A leucine, set on a helix beside the edge of a beta sheet, is the landmark of this site on an FAD:protein FMN transferase from Bacillales. A 63-residue minibinder lays a strand along that edge.

The target sequence: MNKHSKCFQMMGTIINLCIYHENGDYLLNQAHSILRKFESRYTINKAYSELIEVNQNSGIQAVTVGEDLYDLVKLGKEVSINSNGIFNIAIGPLVKLWNIGFKNARLPSKKEIRDCLSLINPQKIELNDSQHSIHLMKMGMAIDLGAIAKGYFADQLKQFFTEHGVKNGLIDLGGNVLSIGSSPVQRDGYWHVGIQNPFKSRGNIIGVVLTKDRSVVTSGIYERYFHQENNTYHHILDSKTGYPLENDIASVTIISDNSVAGEIWTTLGFADLANISIKRLNAEKNIEGIIIAKDGKMFVTSGLMADHSVDTEQASKFLYI

The starting binder: MSKSSNFKIILVWPEPDGKLKYRLKGLTKEERKELKEIVDKYNNGEIDEKEVWKQVIEFIDSL

A model of the two together, with the target as the first chain:
């Protein structure tokens, strides 16, 4: 009965917010304003933002930014260092160089790539907690938050809604799905989150995750690419080589307590061959994962295995597609 | 959440031979039987891919 929803375009995607609350339209309007404020600080696709100012001052000076942007960059730097660059917020120069997903995409020269590798070191991001200032220590450095920002903002919206008495809802930021509490419209009380088949058009699923109060994030490689010299290049870049990742993974889906962890772990789940990456995901206590390989095989973490425990063997006995 | 978290999952995917397989967690014996019957109709050639997915989604919505 008290269902309210709002759909709009922002952050290069379609955003769908659905909440159950007496004052839902008012809260959805406030949530829209919150997202607008976040976007104004982090976007790199407009003439000005706080993040653009940080990037333009690389090698020159520190820039003081709003607390939300500062906290996001601090988290991103920590994850970038701890993952040895598998996740890397300093990847901006390389993303710009490849330009995948835009009409001017091209294969950079080996020299261009090599020169960019010197500009993507997250250790060269200098932070000052007391001033909330960010200094990119080398001219030409640039921060790109595209791998983490939607998850962070989804978590901030959930906190906002929860603090204002929303007990049930669904936050969908371009397919990054975060639920609030139980579903009041499903008989089992679970939110039903579809998993996209990475080999078919949008709307074709390969499974459903039934969750309460959880994040479900999927990342796939087939969304943006171009062809040159008989090679296919896609938008997931390897910080170590400067080239698109070479592995056997088509998509990674992460189920987690919050959406920012989902963003981080989908990226980390792409780091290696599917049979190795699934073991890395399975070692993490607070997530579950689904990897779909390019050959159609499906790998799942132990918490997604059948209830009846018919077979105790793990990844080598997992589901194949 | 722990690795033995309290959520449900329904995975239904095609194998290279065109048959559908499934993996289920958190469903009752009756619910598992119902889904098996739907998948068997497709694997036996009684319904096509569009119809099997329609019935799987209707089954999920009935939970």
């Amino acid at each position: 009965m008290n269902k309210h929803s709002k759909c709009f375009q922002m952050m290069g995607t379609i955003i769908n917010l659905c909440i159950y609350h007496e004052n839902g339209d008012y809260l959805l309007n406030q949530a829209h304003s919150i997202l607008r404020k976040f976007e104004s600080r982090y976007t790199i696709n407009k003439a000005y933002s706080e993040l653009i100012e940080v990037n333009q001052n690389s090698g020159i000076q520190a820039v003081t930014v709003g607390e939300d942007l500062y906290d996001l960059v601090k988290l991103g730097k920590e994850v970038s260092i701890n993952s040895n660059g598998i996740f890397n917020i300093a990847i901006g120069p390389l993303v710009k160089l490849w330009n995948i997903g835009f009409k001017n995409a091209r294969l950079p020269s080996k020299k261009e790539i090599r020169d960019c590798l010197s500009l993507i070191n997250p250790q060269k991001i200098e932070l000052n907690d007391s001033q909330h200032s960010i200094h990119l220590m080398k001219m030409g450095m640039a921060i790109d938050l595209g791998a983490i920002a939607k998850g962070y903002f989804a978590d901030q919206l959930k906190q906002f809604f929860t603090e204002h008495g929303v007990k049930n809802g669904l936050i969908d930021l371009g397919g990054n799905v975060l639920s609030i509490g139980s579903s009041p419209v499903q008989r089992d009380g679970y939110w039903h989150v579809g998993i996209q088949n990475p080999f078919k058009s949008r709307g074709n699923i390969i499974g459903v995750v039934l969750t309460k109060d959880r994040s479900v994030v999927t990342s796939g490689i087939y969304e943006r690419y171009f062809h040159q010299e008989n090679n296919t290049y896609h938008h997931i870049l390897d910080s170590k080589t400067g080239y698109p990742l070479e592995n056997d993974i088509a998509s990674v889906t992460i189920i987690s307590d919050n959406s920012v962890a989902g963003e981080i772990w989908t990226t980390l789940g792409f780091a290696d061959l599917a049979n190795i990456s699934i073991k890395r995901l399975n070692a993490e206590k607070n997530i579950e994962g689904i990897i779909i390989a390019k050959d159609g095989k499906m790998f799942v973490t132990s918490g997604l295995m059948a209830d009846h425990s018919v077979d105790t063997e793990q990844a080598s006995k997992f589901l194949y597609i | 959440m722990s690795k033995s978290s309290n959520f449900k999952i329904i995975l239904v995917w095609p194998e290279p031979d065109g048959k559908l397989k499934y993996r289920l967690k958190g469903l009752t014996k009756e619910e598992r039987k119902e889904l098996k019957e739907i998948v068997d109709k497709y694997n036996n050639g009684e319904i096509d891919e569009k119809e099997v997915w329609k019935q799987v989604i209707e089954f999920i919505d009935s939970l």

Structures and binding effects alike come from computation, not measurement. Each candidate edits the parent, the best design so far. The leucine is Leu304, and all residues with three-digit numbers are the target's; the rest are the binder's.

What do S4F, N6D and R23L do, when loop residue Ser4 has no lasting contact, Asn6 grazes Tyr190, and second-strand Arg23 grazes Leu304? The candidate is predicted to bind much more tightly and becomes the parent. Phe4 settles among Arg214, Ser256, Ile287 and Glu288, while Leu23 meets Met305. Filling that pocket with a ring probably helps, though no edit is isolated.

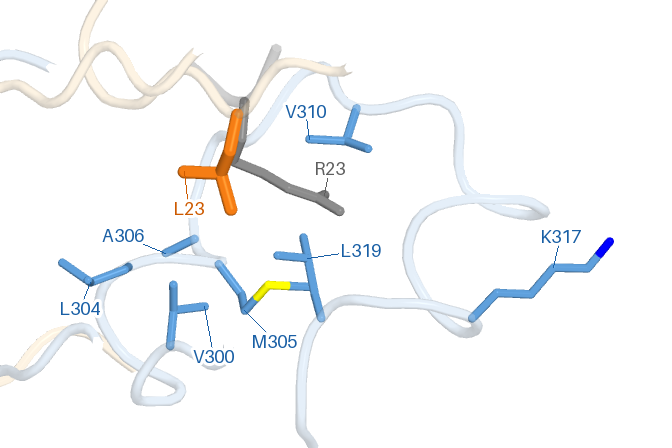
R23L near target Leu304, Met305 and Ala306, with the old side chain gray, the new one orange and target residues blue. The close-ups each come from a single predicted structure, whose polar contacts are dashed; the text counts only contacts that most of the models share.

How about K3S, F4S and D6V, replacing a lysine that hydrogen-bonds to the backbone around Glu284, the pocket ring, and an aspartate skimming Lys212? The calculation disfavors them. Neither serine holds a contact, and Val6's new backbone bond to Lys212 apparently cannot compensate.

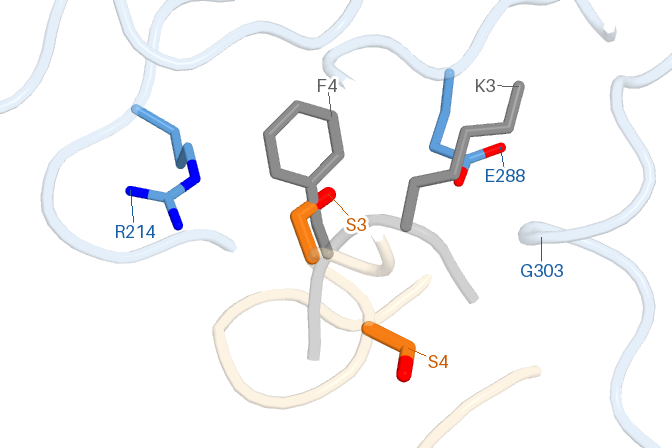
K3S and F4S near target Arg214, Glu288 and Gly303, with the old binder overlaid on the new pose.

Met1 brushes Gly303, Phe4 fills its pocket, and first-strand Ile10 pairs with the backbone of Val208. What follows from M1H, F4D and I10M? Predicted binding weakens. Met10 keeps the pairing, but His1 and Asp4 find no stable partner. Aspartate is likely a poor substitute for a ring beside acidic Glu288.

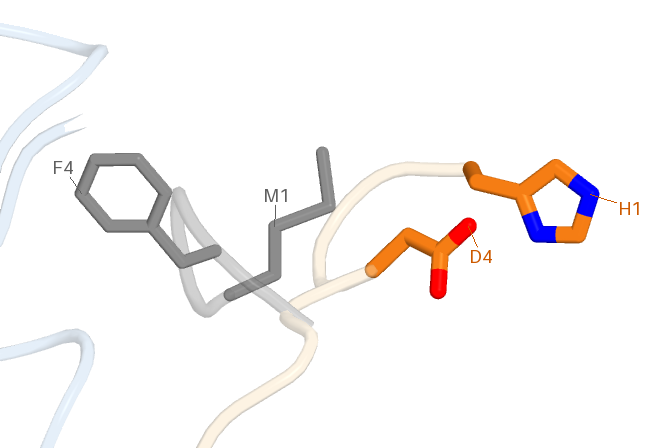
F4D and M1H, with the old binder overlaid on the new pose.

What of F7M, I10T and E49Y, where first-strand Phe7 lies against Thr211, Ile255, Glu288 and Leu304, Ile10 pairs with Val208, and helical Glu49 forms a salt bridge with Lys200? This set is strongly disfavored. Thr10 stays paired, but Met7 gives up Thr211 and Glu288, and Tyr49 only grazes Lys200. Altered packing and the lost charge pair may both matter.

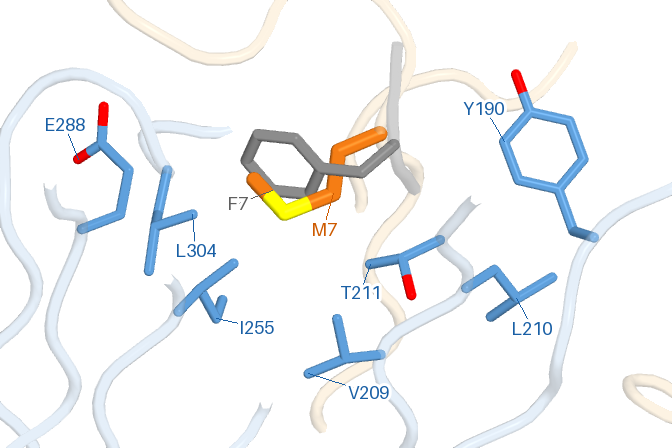
F7M among target Val209, Ile255 and Leu304.

Suppose F4M, W13Y and K25V replace the pocket ring, a first-strand tryptophan against Ile206, Met298 and Phe318, and a second-strand lysine on Leu304? The result is expected to bind more weakly. Met4 occupies much the same pocket, Tyr13 adds a hydrogen bond to Ser316, and Val25 meets Asp307. These contacts offer no clear cause, though flexible methionine may fit less snugly than a ring.

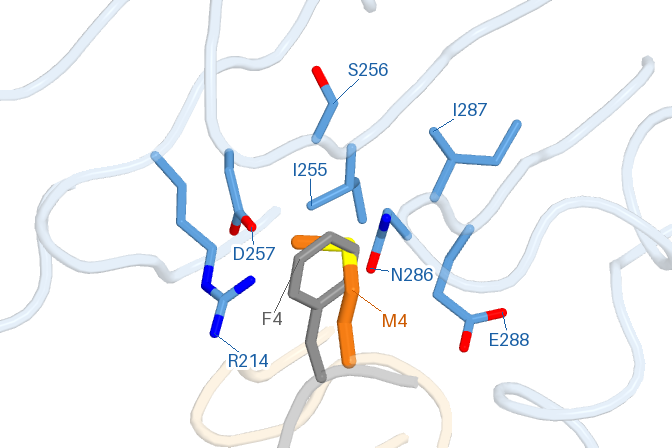
F4M among target Arg214, Ser256, Ile287 and Glu288.

On the strands, Glu15 rests on Phe318 and Leu24 skims Ser309, while terminal Leu63 skims Asp188 and Leu210. How do E15R, L24I and L63H fare? Modelled binding is much weaker. Ile24 gains a backbone bond to His308, but Arg15 lets go of Phe318 and His63 stays marginal. So large a drop is hard to explain from this.

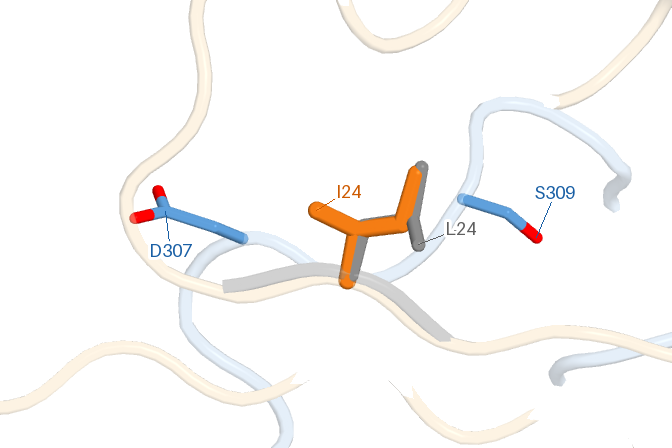
L24I near target Asp307 and Ser309.

What happens with E49T, W53V and L63Y, which alter the Lys200 salt bridge, a second-helix tryptophan covering Ile205 and Ile206, and the lightly engaged tail? The calculation heavily disfavors the candidate and cannot place it reliably. Shorter side chains at 49 and 53 plausibly cost the helix its hold.

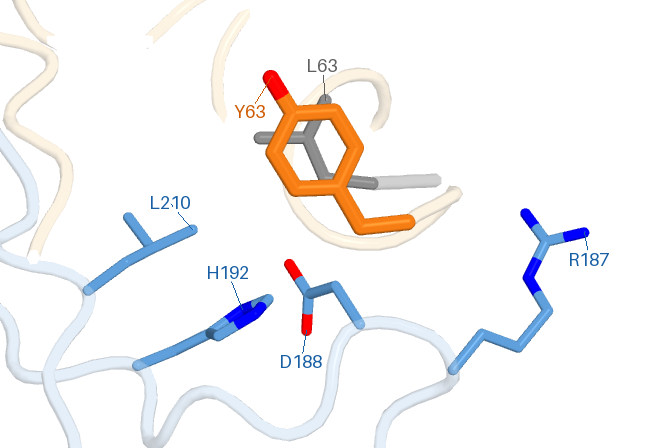
L63Y near target Arg187, Asp188, His192 and Leu210.

Ser2 touches Gly303, first-strand Ile9 nestles against Val209 and Leu304, and first-helix Arg32 lies on Ser309. Where do S2H, I9Y and R32S lead? To much weaker predicted binding. Tyr9 hydrogen-bonds to the Leu304 backbone but leaves Val209, and the other two make only glancing contact. Tyrosine may be too bulky and polar for this greasy spot.

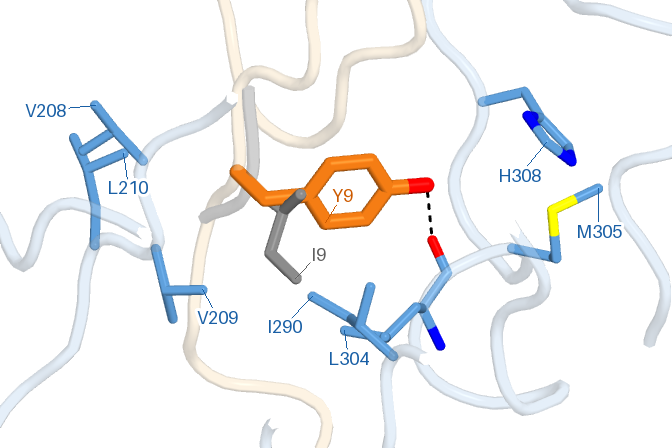
I9Y among target Val209, Ile290 and Leu304.

And F7L, I10L and W13K, all on the first strand, where Phe7 reaches from Thr211 to Leu304, Ile10 pairs with Val208, and Trp13 covers Ile206 and Met298? The calculation favors this candidate, making it the parent. Leu7 retains Ile255 and Leu304, Leu10 stays paired, and Lys13 retains Met298 and Phe318. The edited residues touch less, so the benefit may be indirect, perhaps through a salt bridge gained between Lys25 and Asp307.

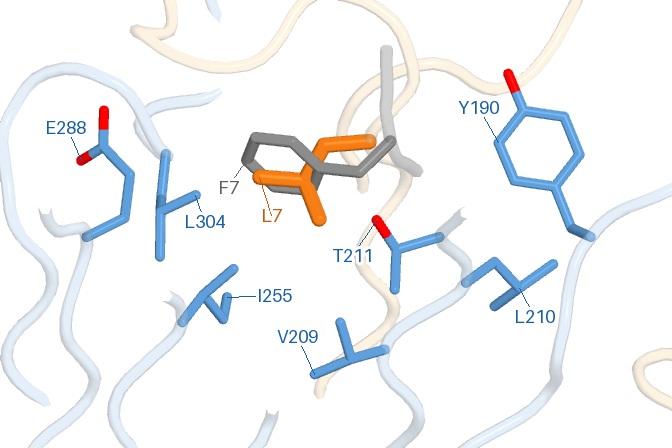
F7L among target Thr211, Ile255 and Leu304.

Asp6 now forms a salt bridge with Arg214, Leu7 sits on Ile255, and helical Ile57 brushes Ile205. What do D6Y, L7T and I57L bring? Binding is predicted to be far weaker, with no trustworthy arrangement of the complex. Removing a charge pair and a neighboring hydrophobic contact could loosen the start of the strand.

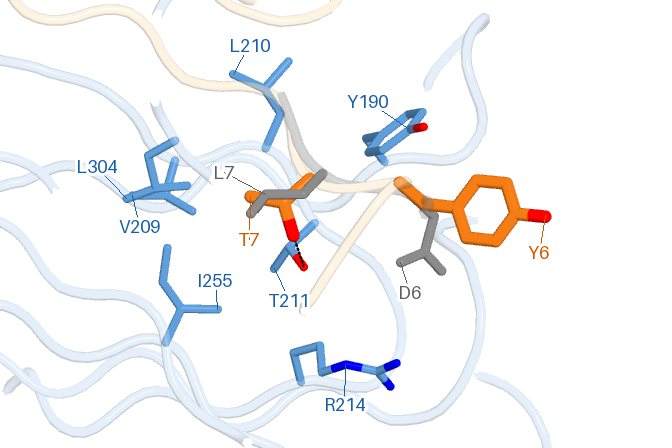
L7T and D6Y near target Tyr190, Arg214, Ile255 and Leu304.

How do K25Y, L27F and I60L compare, given that Lys25 contacts Leu304 and Asp307, loop residue Leu27 has no regular partner, and helical Ile60 contacts His192 and Val208? They are strongly favored, and all three pass into the parent. Tyr25 lies on Leu304, Phe27 stays unengaged, and Leu60 spans Val208 and Leu210. That broader hydrophobic contact may contribute, as may new hydrogen bonds from Ser2 to Glu288 and Gly303.

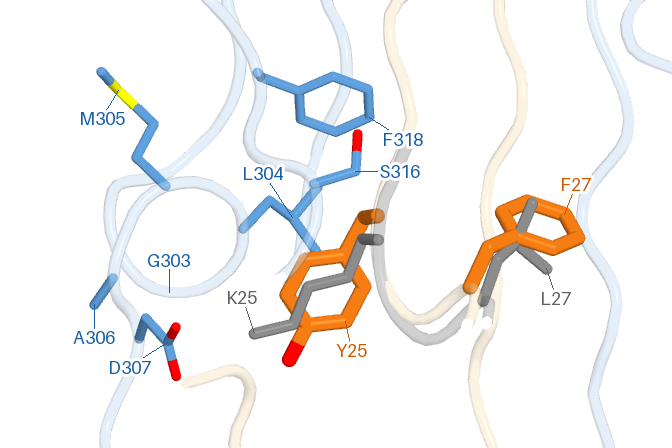
K25Y and L27F, with target Leu304, Asp307 and Phe318.

What about K3N, L7I and L11W, where Lys3 bonds to the backbone of Lys285 and Ile287, Leu7 touches Ile255, and first-strand Leu11 meets Ile290, Met298 and Phe318? Predicted binding weakens sharply. Ile7 keeps its contact, Asn3 holds only Lys285, and Trp11 reaches further, to Ile195 and Ile292. The big ring may crowd the strand despite touching more.

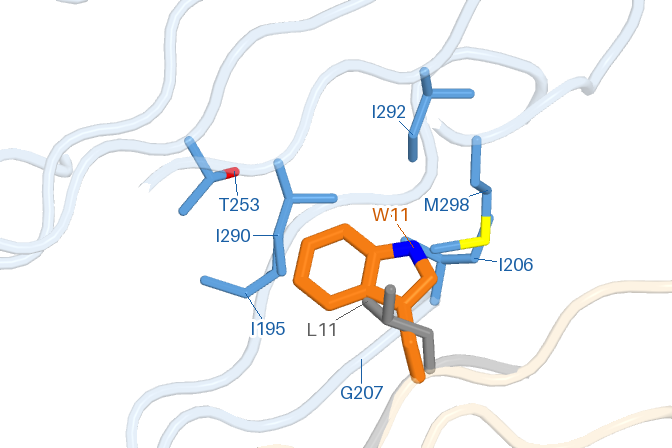
L11W among target Ile195, Ile206, Ile290 and Met298.

Leu10 pairs with Val208, while Leu24 and Arg32 now lack lasting contacts. Do L10K, L24A and R32K matter? The candidate is predicted to bind more weakly. Lys10 stays paired, Ala24 grazes Asp307, and Lys32 even forms a salt bridge with it, so the contacts leave the loss unexplained.

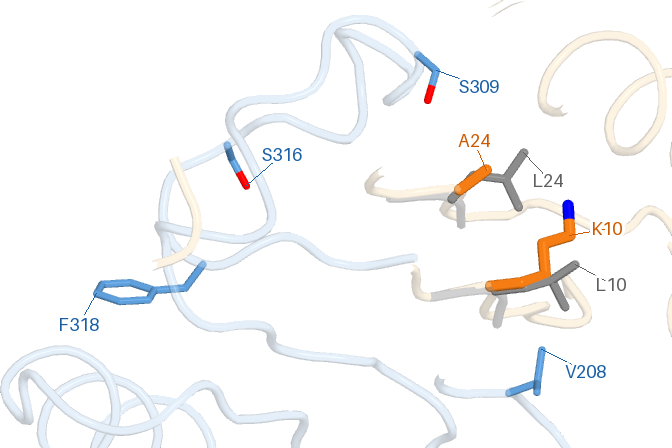
L10K and L24A, with target Val208, Ser309 and Phe318.

What comes of I9A, L23F and K29P, with Ile9 against Val209, Ile290 and Leu304, Leu23 on Phe318, and first-helix Lys29 off the interface? The trio is disfavored by the calculation. Ala9 hardly reaches the target, Phe23 shifts to Ile321, and Pro29 stays unengaged. An underfilled space at position 9 is a likely cost.

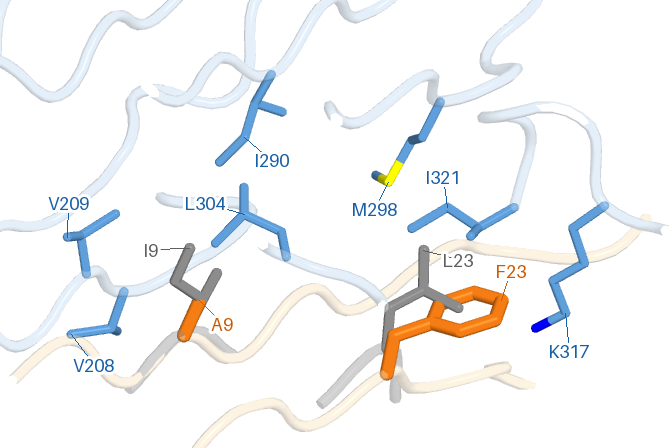
L23F and I9A, with target Val209, Ile290, Leu304 and Ile321.

How do I9P, L10A and R32D play out, changing that same isoleucine, the leucine paired with Val208, and an arginine without a partner? Computed binding is far weaker, and the binder's placement becomes uncertain. Proline lacks a backbone NH and suits strands poorly, so it probably disrupts the pairing.

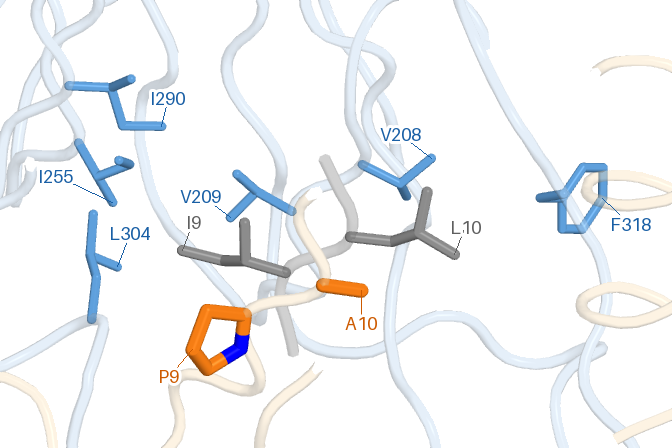
I9P and L10A near target Val208, Val209 and Leu304.

What if F4S, L10I and L24Y replace the pocket ring, the partner of Val208, and an unengaged leucine? Weaker binding is predicted. Ile10 adds packing against Val208 and Tyr24 meets Ser309, but Ser4 merely brushes Arg214, and Ser2 loses its hydrogen bonds. Emptying the pocket seems to release the N-terminal loop.

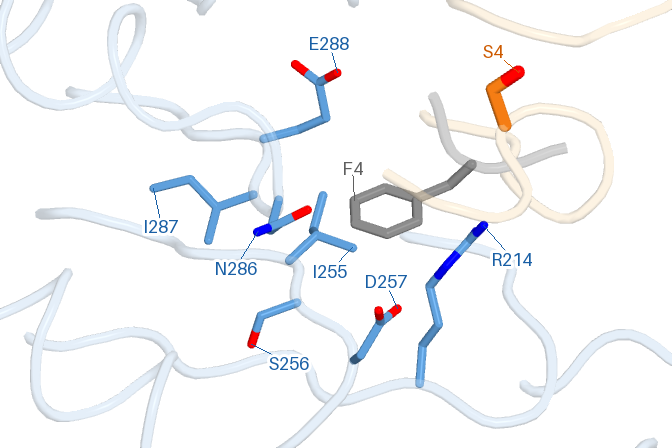
F4S among target Arg214, Ile255, Ile287 and Glu288.

Val12 pairs with the Ile206 backbone, Tyr25 lies on Leu304, and Glu49 bridges to Lys200. What is the effect of V12F, Y25S and E49D? Predicted binding is about the same, and the parent stays. All three contacts survive, and Ser25 adds a hydrogen bond to the Leu304 backbone, suggesting that position 25 needs no ring.

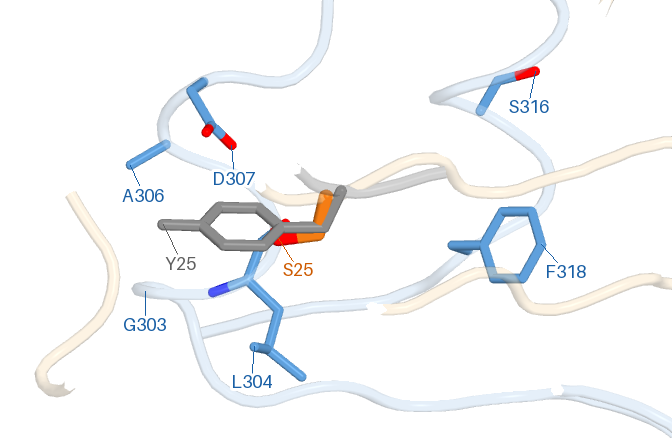
Y25S near target Leu304, Ala306 and Asp307.

The best design overall carries S4F, N6D, F7L, I10L, W13K, R23L, K25Y, L27F and I60L, and is predicted to bind much more tightly than the start, with a confidently modelled interface.

Its sequence: MSKFSDLKILLVKPEPDGKLKYLLYGFTKEERKELKEIVDKYNNGEIDEKEVWKQVIEFLDSL

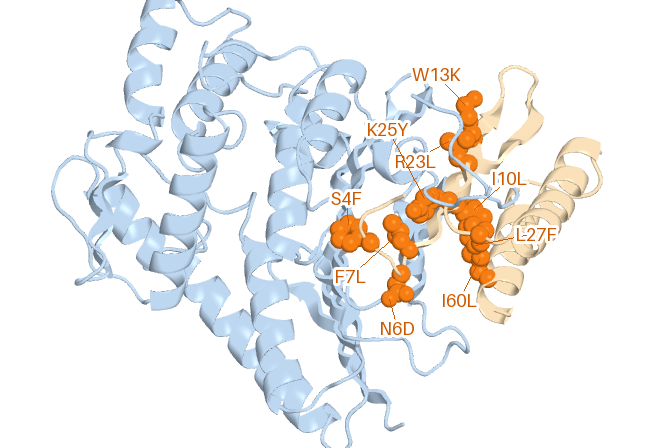
The final complex, with the target pale blue, the binder pale orange, and side chains that differ from the start as orange spheres.

Against this target, the predictions favor a strand whose residues 8, 10 and 12 pair with the backbones of Leu210, Val208 and Ile206. Between them, medium-sized hydrophobic side chains (Leu7, Ile9 and Leu11) cover Ile255, Val209, Ile290, Met298 and Leu304. Ahead of the strand, they favor Phe4 in the pocket by Arg214 and Glu288, with Lys3 bonding to nearby backbone. On the second helix, they favor an acid at 49 facing Lys200, Trp53 over Ile205 and Ile206, and Leu60 on Val208 and Leu210.

Because edits come in groups, single-position lessons remain inferences. Still, the calculation disfavors candidates that replace Phe4, shorten Lys3, put alanine, tyrosine or proline at 9, enlarge Leu11 to tryptophan, remove the acid at 49 or shrink Trp53.